# Mutating a nanobody against an anti-sigma factor antagonist

The target is an anti-sigma factor antagonist from Chlamydiota: MGVGLRIELEEVEQRVILRIDGRIDAASAPILDRKINSLIDEQHTHLILDFTRTDYLSSAGMRVLLSAIKKLKPQKGGVVLFGASEEVLEVIRMAGFDKIFRIYSSEKEALQHQSPSK

The starting binder is a 125-residue nanobody: QVQLVESGGGVVQPGRSLRLSCAASGSTSSIWNMGWYRQAPGKQRELVASILSEDGSTNYADSVKGRFTISRDNSKNTMYLQMNSLKPEDTAVYYCYAFLVYTDGGTITSINPYWGQGTQVTVSS

The site is mostly helical. The target offers nonpolar side chains at M62, L66, M94, A95, F97 and I100, alongside charged ones at R63, K70, E90, R93, D98 and K99. Numbering runs sequentially along each chain and follows no antibody scheme.

All structures and binding effects here are computed, not measured, and may be mistaken. Each step mutates the running best, which at first is the starting binder.

## 1. T58P and I108M

In the binder, T58 of CDR2 makes a backbone hydrogen bond to target K99, and I108 of CDR3 rests against target L66 and K70. Does T58P with I108M give better predicted affinity than the running best has?

No, predicted affinity is far poorer, and the variant has no reliable placement on the target. Proline restricts the backbone and lacks an amide hydrogen, which may disturb the bond, but either mutation could be responsible.

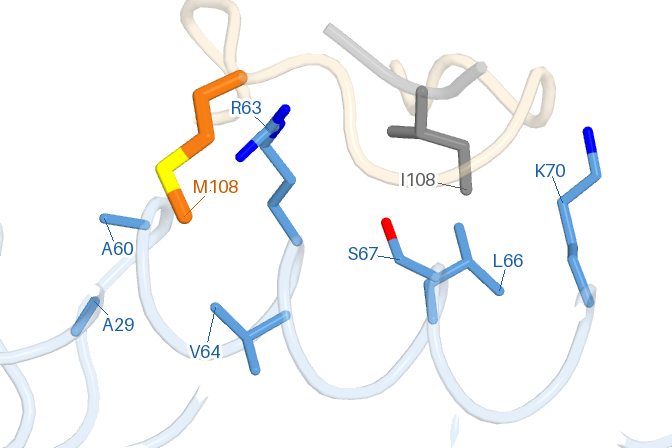
I108M is overlaid on the earlier pose, with the old side chain gray, the new one orange, and target residues including R63, L66 and K70 blue. Here and below, any dashes link polar atoms that lie close in one sampled model; some don't hold up in repeat predictions, and the text doesn't count them.

## 2. Y97Q

Consider Y97Q in CDR3, where the binder's tyrosine lies against target M94 and hydrogen-bonds to its backbone. Does it raise, lower or preserve binding?

It lowers predicted binding sharply, leaving no trustworthy pose. Glutamine can still form hydrogen bonds, so the likely loss is the ring's broad contact with methionine.

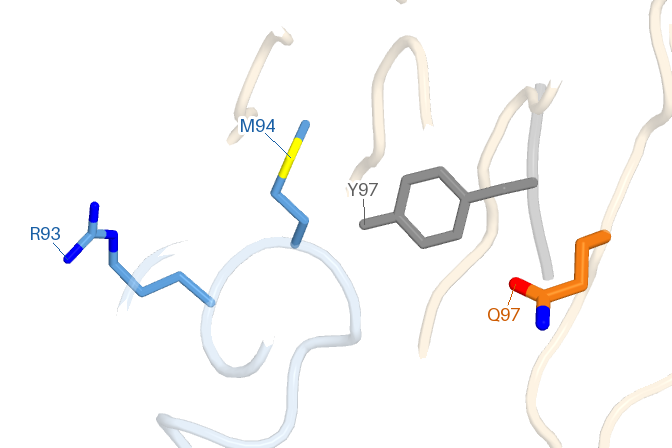
Y97Q is shown beside target R93 and M94.

## 3. S50F and F99N

Binder S50 in CDR2 grazes target R93, while binder F99 in CDR3 contacts target M62, M94 and A95. How do S50F and F99N together affect the favourability of binding?

Computed favourability goes far down, and the binding geometry becomes uncertain. Asparagine probably suits the nonpolar patch poorly, and a ring at position 50 may crowd the interface, but the two effects cannot be separated.

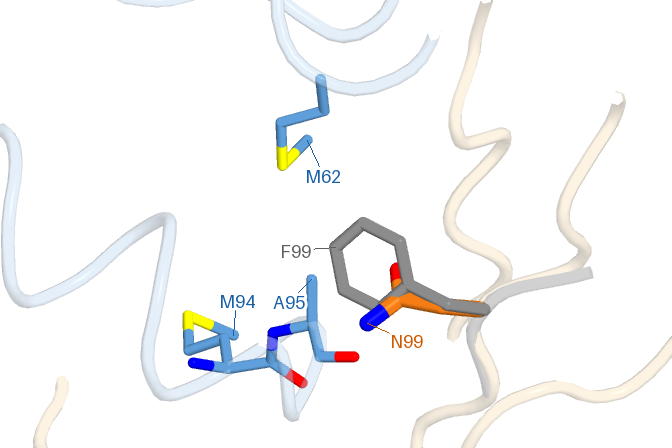
F99N is laid onto the earlier pose near target M62, M94 and A95.

## 4. L52W

Binder L52 in CDR2 only brushes target G96 and K99. What is your verdict on L52W: a help, a hindrance or neither?

It is a large predicted hindrance, with no dependable pose. Light contact need not mean spare room, and tryptophan may be too bulky here.

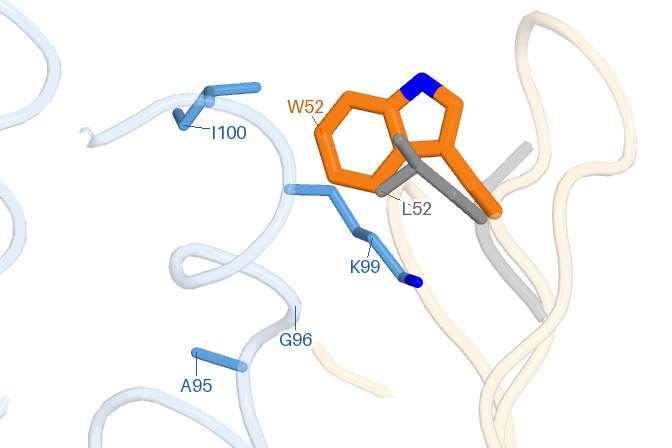
L52W is overlaid on the earlier pose beside target A95, G96, K99 and I100.

## 5. N33Y

Binder N33 in CDR1 hydrogen-bonds to the backbone of target M94 and touches target A95. Does the N33Y variant bind less or more avidly than the running best?

It is predicted to bind far less avidly and cannot be placed with confidence. A position so close to the target's backbone probably has no space for a tyrosine ring.

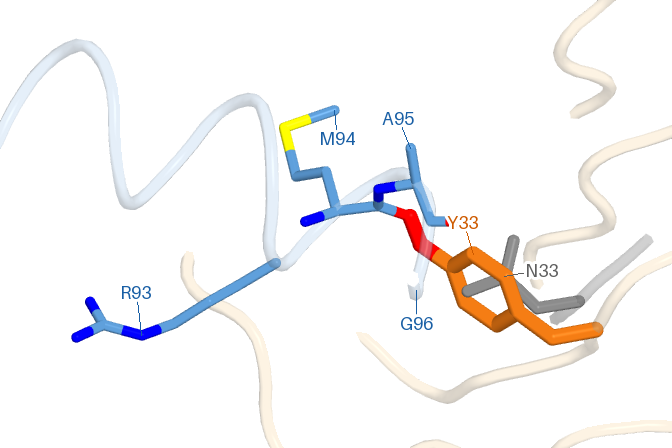
N33Y appears with target R93, M94, A95 and G96.

## 6. I111M

Binder I111 in CDR3 sits against target M62, R63, L66 and F97. Can you say whether I111M raises, lowers or preserves binding?

It roughly preserves predicted binding, and the running best stays as it is. Methionine reaches the same target residues, suggesting that one aliphatic side chain can stand in for another in this design. Elsewhere, binder L47, F99 and I108 lose contact with target R93, M94 and K70, respectively, at little apparent cost.

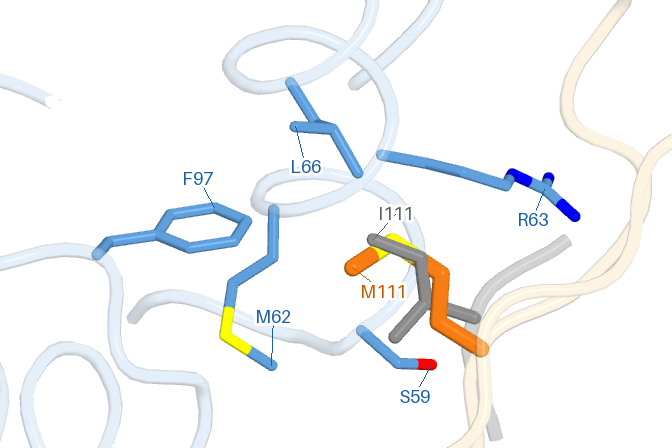
I111M is shown among target M62, R63, L66 and F97.

## 7. Y97I and I108K

Binder Y97 touches and hydrogen-bonds to target M94, and binder I108 meets target L66 and K70. Does Y97I with I108K improve on the affinity of the running best?

No, modelled affinity is much poorer, and no clear pose emerges. One mutation removes the ring beside target M94, and the other brings a positive charge near target K70. Either could plausibly hurt.

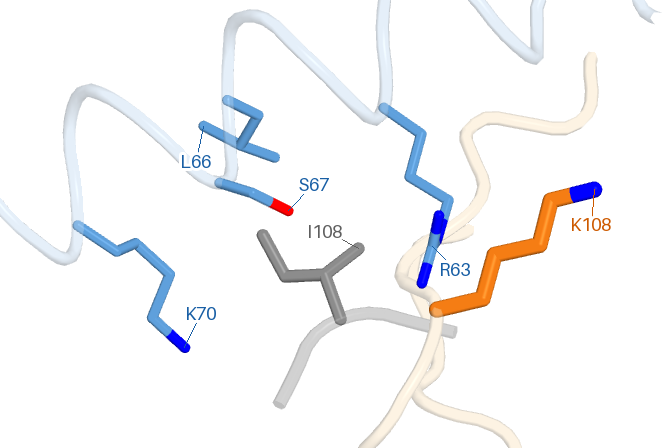
I108K is laid onto the earlier pose near target R63, L66, S67 and K70.

## 8. S110Y

Consider S110Y in CDR3, where the binder's serine scarcely reaches target R63. Does it raise, lower or preserve binding?

Predicted binding is about the same, so the mutation is not kept. Tyrosine also only skims target R63, which suggests that its extra surface goes unused. Binder Y37 gains contact with target M94, while binder L47 loses target R93 and binder I111 loses target L66 and F97.

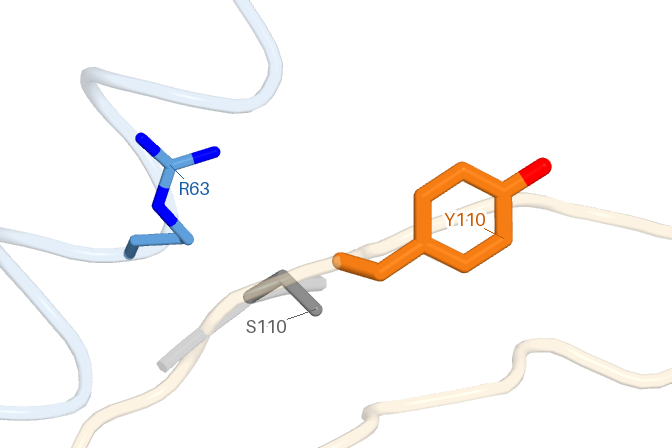
S110Y appears next to target R63.

## 9. Y97F

Y97F removes the hydroxyl from the binder tyrosine that leans on target M94 and bonds to its backbone. How is the favourability of binding affected?

Computed favourability is essentially unaffected, and the running best keeps its tyrosine. Phenylalanine loses the hydrogen bond but still lies against target M94. Set beside Y97Q, this suggests that the ring matters more than the bond.

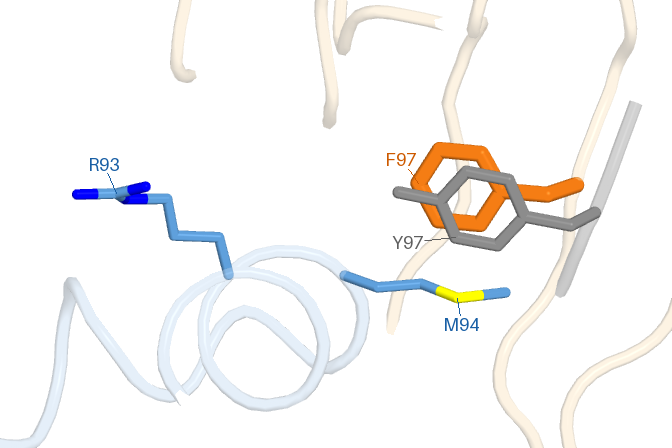
Y97F is shown with target R93 and M94.

## 10. I108A

I108A shortens the binder side chain that rests on target L66 and K70. Is it a help, a hindrance or neither?

It is a predicted hindrance, and the pose becomes unreliable. Alanine is probably too short to cover the target's leucine and the nonpolar stem of its lysine.

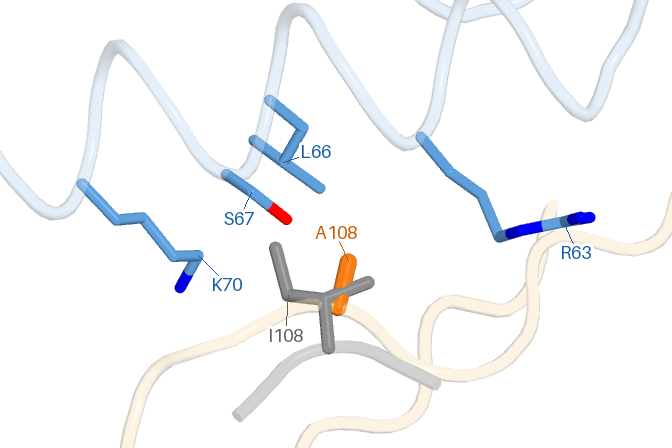
I108A appears beside target R63, L66, S67 and K70.

## 11. T28I

Binder T28 in CDR1 has no consistent contact with the target. Would you expect the T28I variant to bind less or more avidly than the running best?

It is predicted to bind more avidly and becomes the running best. Isoleucine makes no lasting target contact either. Binder Y37 gains target M94 and binder I111 loses target L66, but both shifts also occur in step 8 without benefit, so the contacts do not explain the gain.

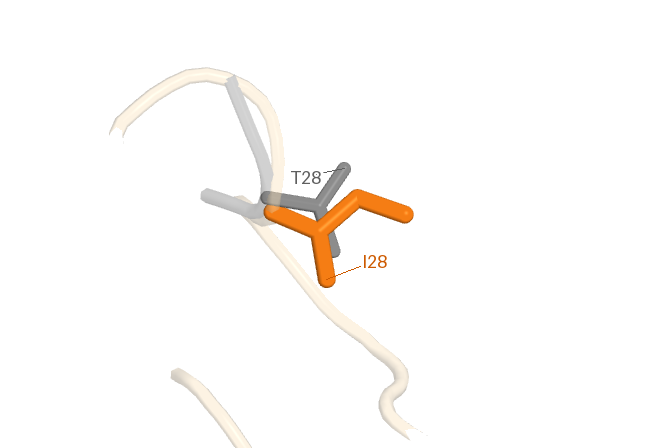
T28I is shown with no target residue near enough to draw.

## 12. N33V and T103E

Binder N33 bonds to the backbone of target M94 and touches target A95, while binder T103 in CDR3 has no steady partner on the target. Do N33V and T103E together raise, lower or preserve binding?

They raise predicted binding, and both join T28I in the running best. Binder V33 gives up the hydrogen bond but stays against target A95, and binder E103 forms a salt bridge with target K70. Binder I111 also regains target L66. Compact valine may fit where tyrosine does not, and the charge pair may add attraction, though neither mutation is tested alone.

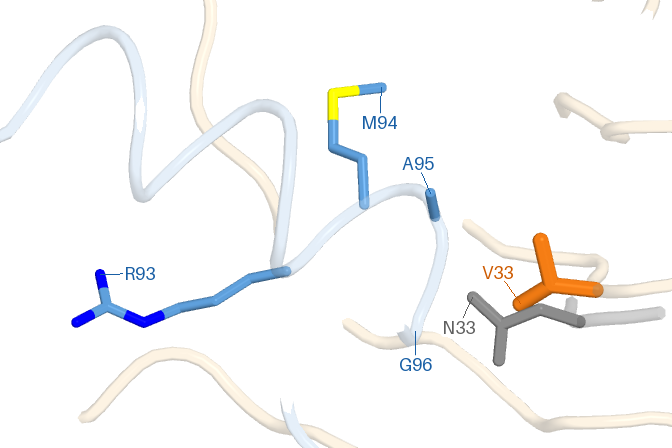
N33V appears with target R93, M94, A95 and G96.

## 13. W32T and Y97L

Binder W32 in CDR1 covers target L66, F97 and I100 and hydrogen-bonds to the backbone of target A95. Binder Y97 touches and bonds to target M94. Does W32T with Y97L give better affinity than the running best has?

No, expected affinity is far poorer, with no credible placement. Losing two aromatic side chains probably strips away much of the nonpolar contact, though each one's share is unknown.

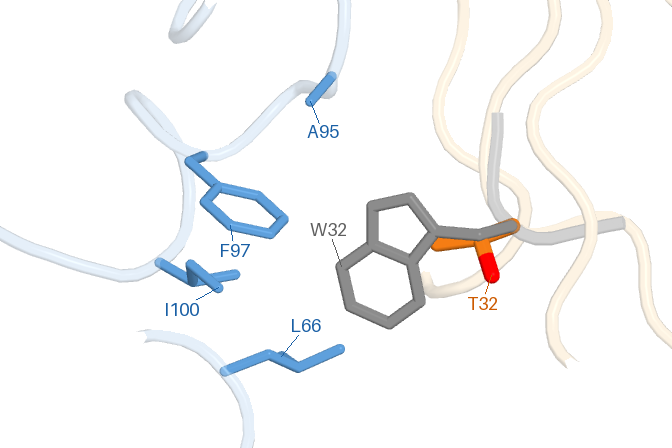
W32T is overlaid on the earlier pose beside target L66, A95, F97 and I100.

## 14. I111F

Consider I111F, where the binder's isoleucine now contacts target M62, R63 and L66. Does it raise, lower or preserve binding?

It raises predicted binding and is carried into the running best. Phenylalanine keeps those partners and adds target A95 and F97, probably filling the nonpolar patch more completely. That seems to outweigh two losses: binder V101 leaves target L66, and binder G106 loses a backbone hydrogen bond to target K70.

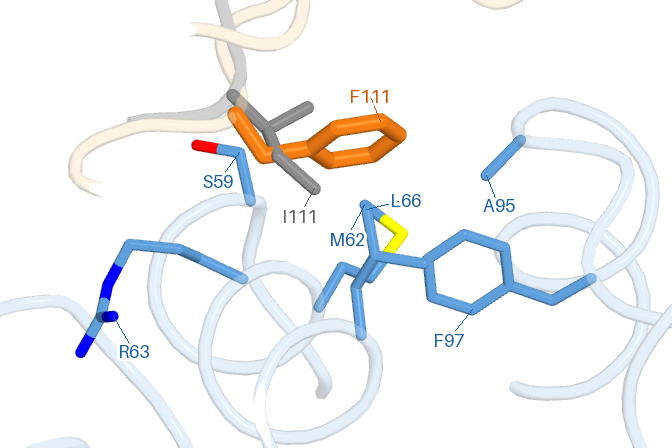
I111F is shown among target M62, R63, L66, A95 and F97.

## 15. F111M

Binder F111 spans target M62, R63, L66, A95 and F97. How does F111M affect the favourability of binding?

Computed favourability falls steeply, and the pose is no longer dependable. A flexible chain may fill this space less well than a ring. Yet methionine matches isoleucine in step 6, so the other mutations now present may matter too. The contacts do not explain the size of the drop.

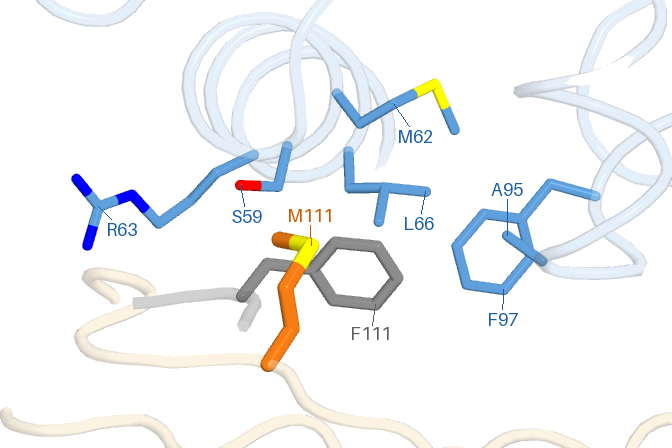
F111M appears with target M62, R63, L66, A95 and F97.

## 16. F111Q

F111Q puts an amide in place of the binder ring that meets target M62, R63, L66, A95 and F97. What is your verdict: a help, a hindrance or neither?

It is a large predicted hindrance, with no convincing pose, so phenylalanine stays. Glutamine likely loses the ring's fit and also pays to bury a polar group among mostly nonpolar neighbours.

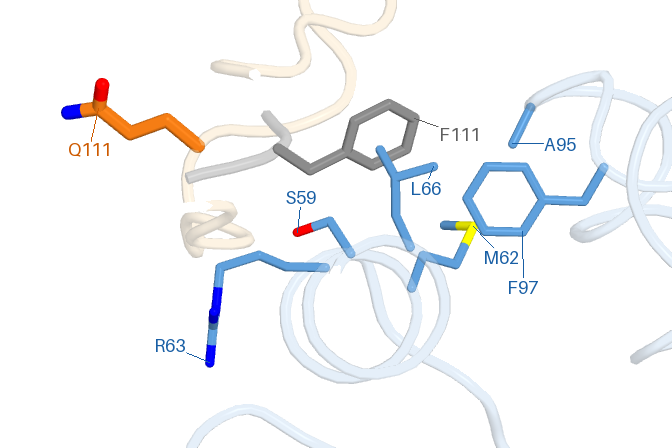
F111Q is laid onto the earlier pose near target M62, R63, L66, A95 and F97.

## The resulting design and what the target wants

The overall best carries T28I, N33V, T103E and I111F, and is predicted to bind far better than the start: QVQLVESGGGVVQPGRSLRLSCAASGSISSIWVMGWYRQAPGKQRELVASILSEDGSTNYADSVKGRFTISRDNSKNTMYLQMNSLKPEDTAVYYCYAFLVYEDGGTITSFNPYWGQGTQVTVSS

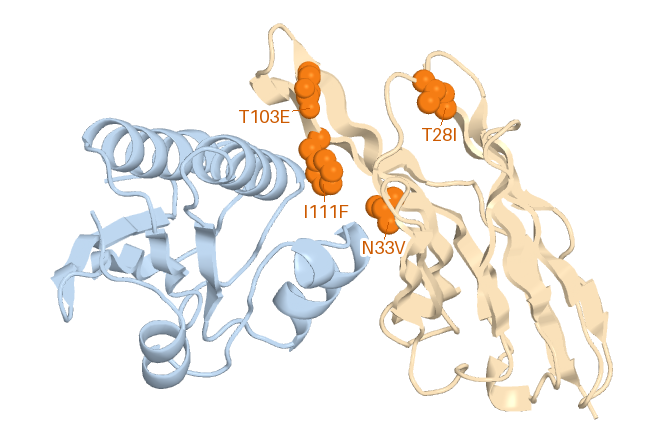
The whole final complex shows the target in pale blue and the binder in pale orange, with side chains that differ from the start as orange spheres.

The predictions favour aromatic side chains over the target's nonpolar patch. Binder W32 covers target L66, F97 and I100, binder F99 covers target M62, M94 and A95, and binder F111 reaches into both groups. Binder position 97 accepts tyrosine or phenylalanine against target M94. The evidence is most direct at binder positions 97 and 111, since 32 and 99 change only alongside other mutations.

Around this core, the predictions favour isoleucine over alanine at binder position 108, and a compact valine at 33 together with a glutamate at 103 that pairs with target K70. Isoleucine at binder position 28 is also favoured, for no evident reason. Binder T58 and N59 supply hydrogen bonds at the target's D98 and K99 edge.

The changes to avoid in the binder, as far as the predictions go, are bulky rings at 33 and 52, glutamine at 97 or 111, trimming 108 to alanine, and exchanging F111 for methionine.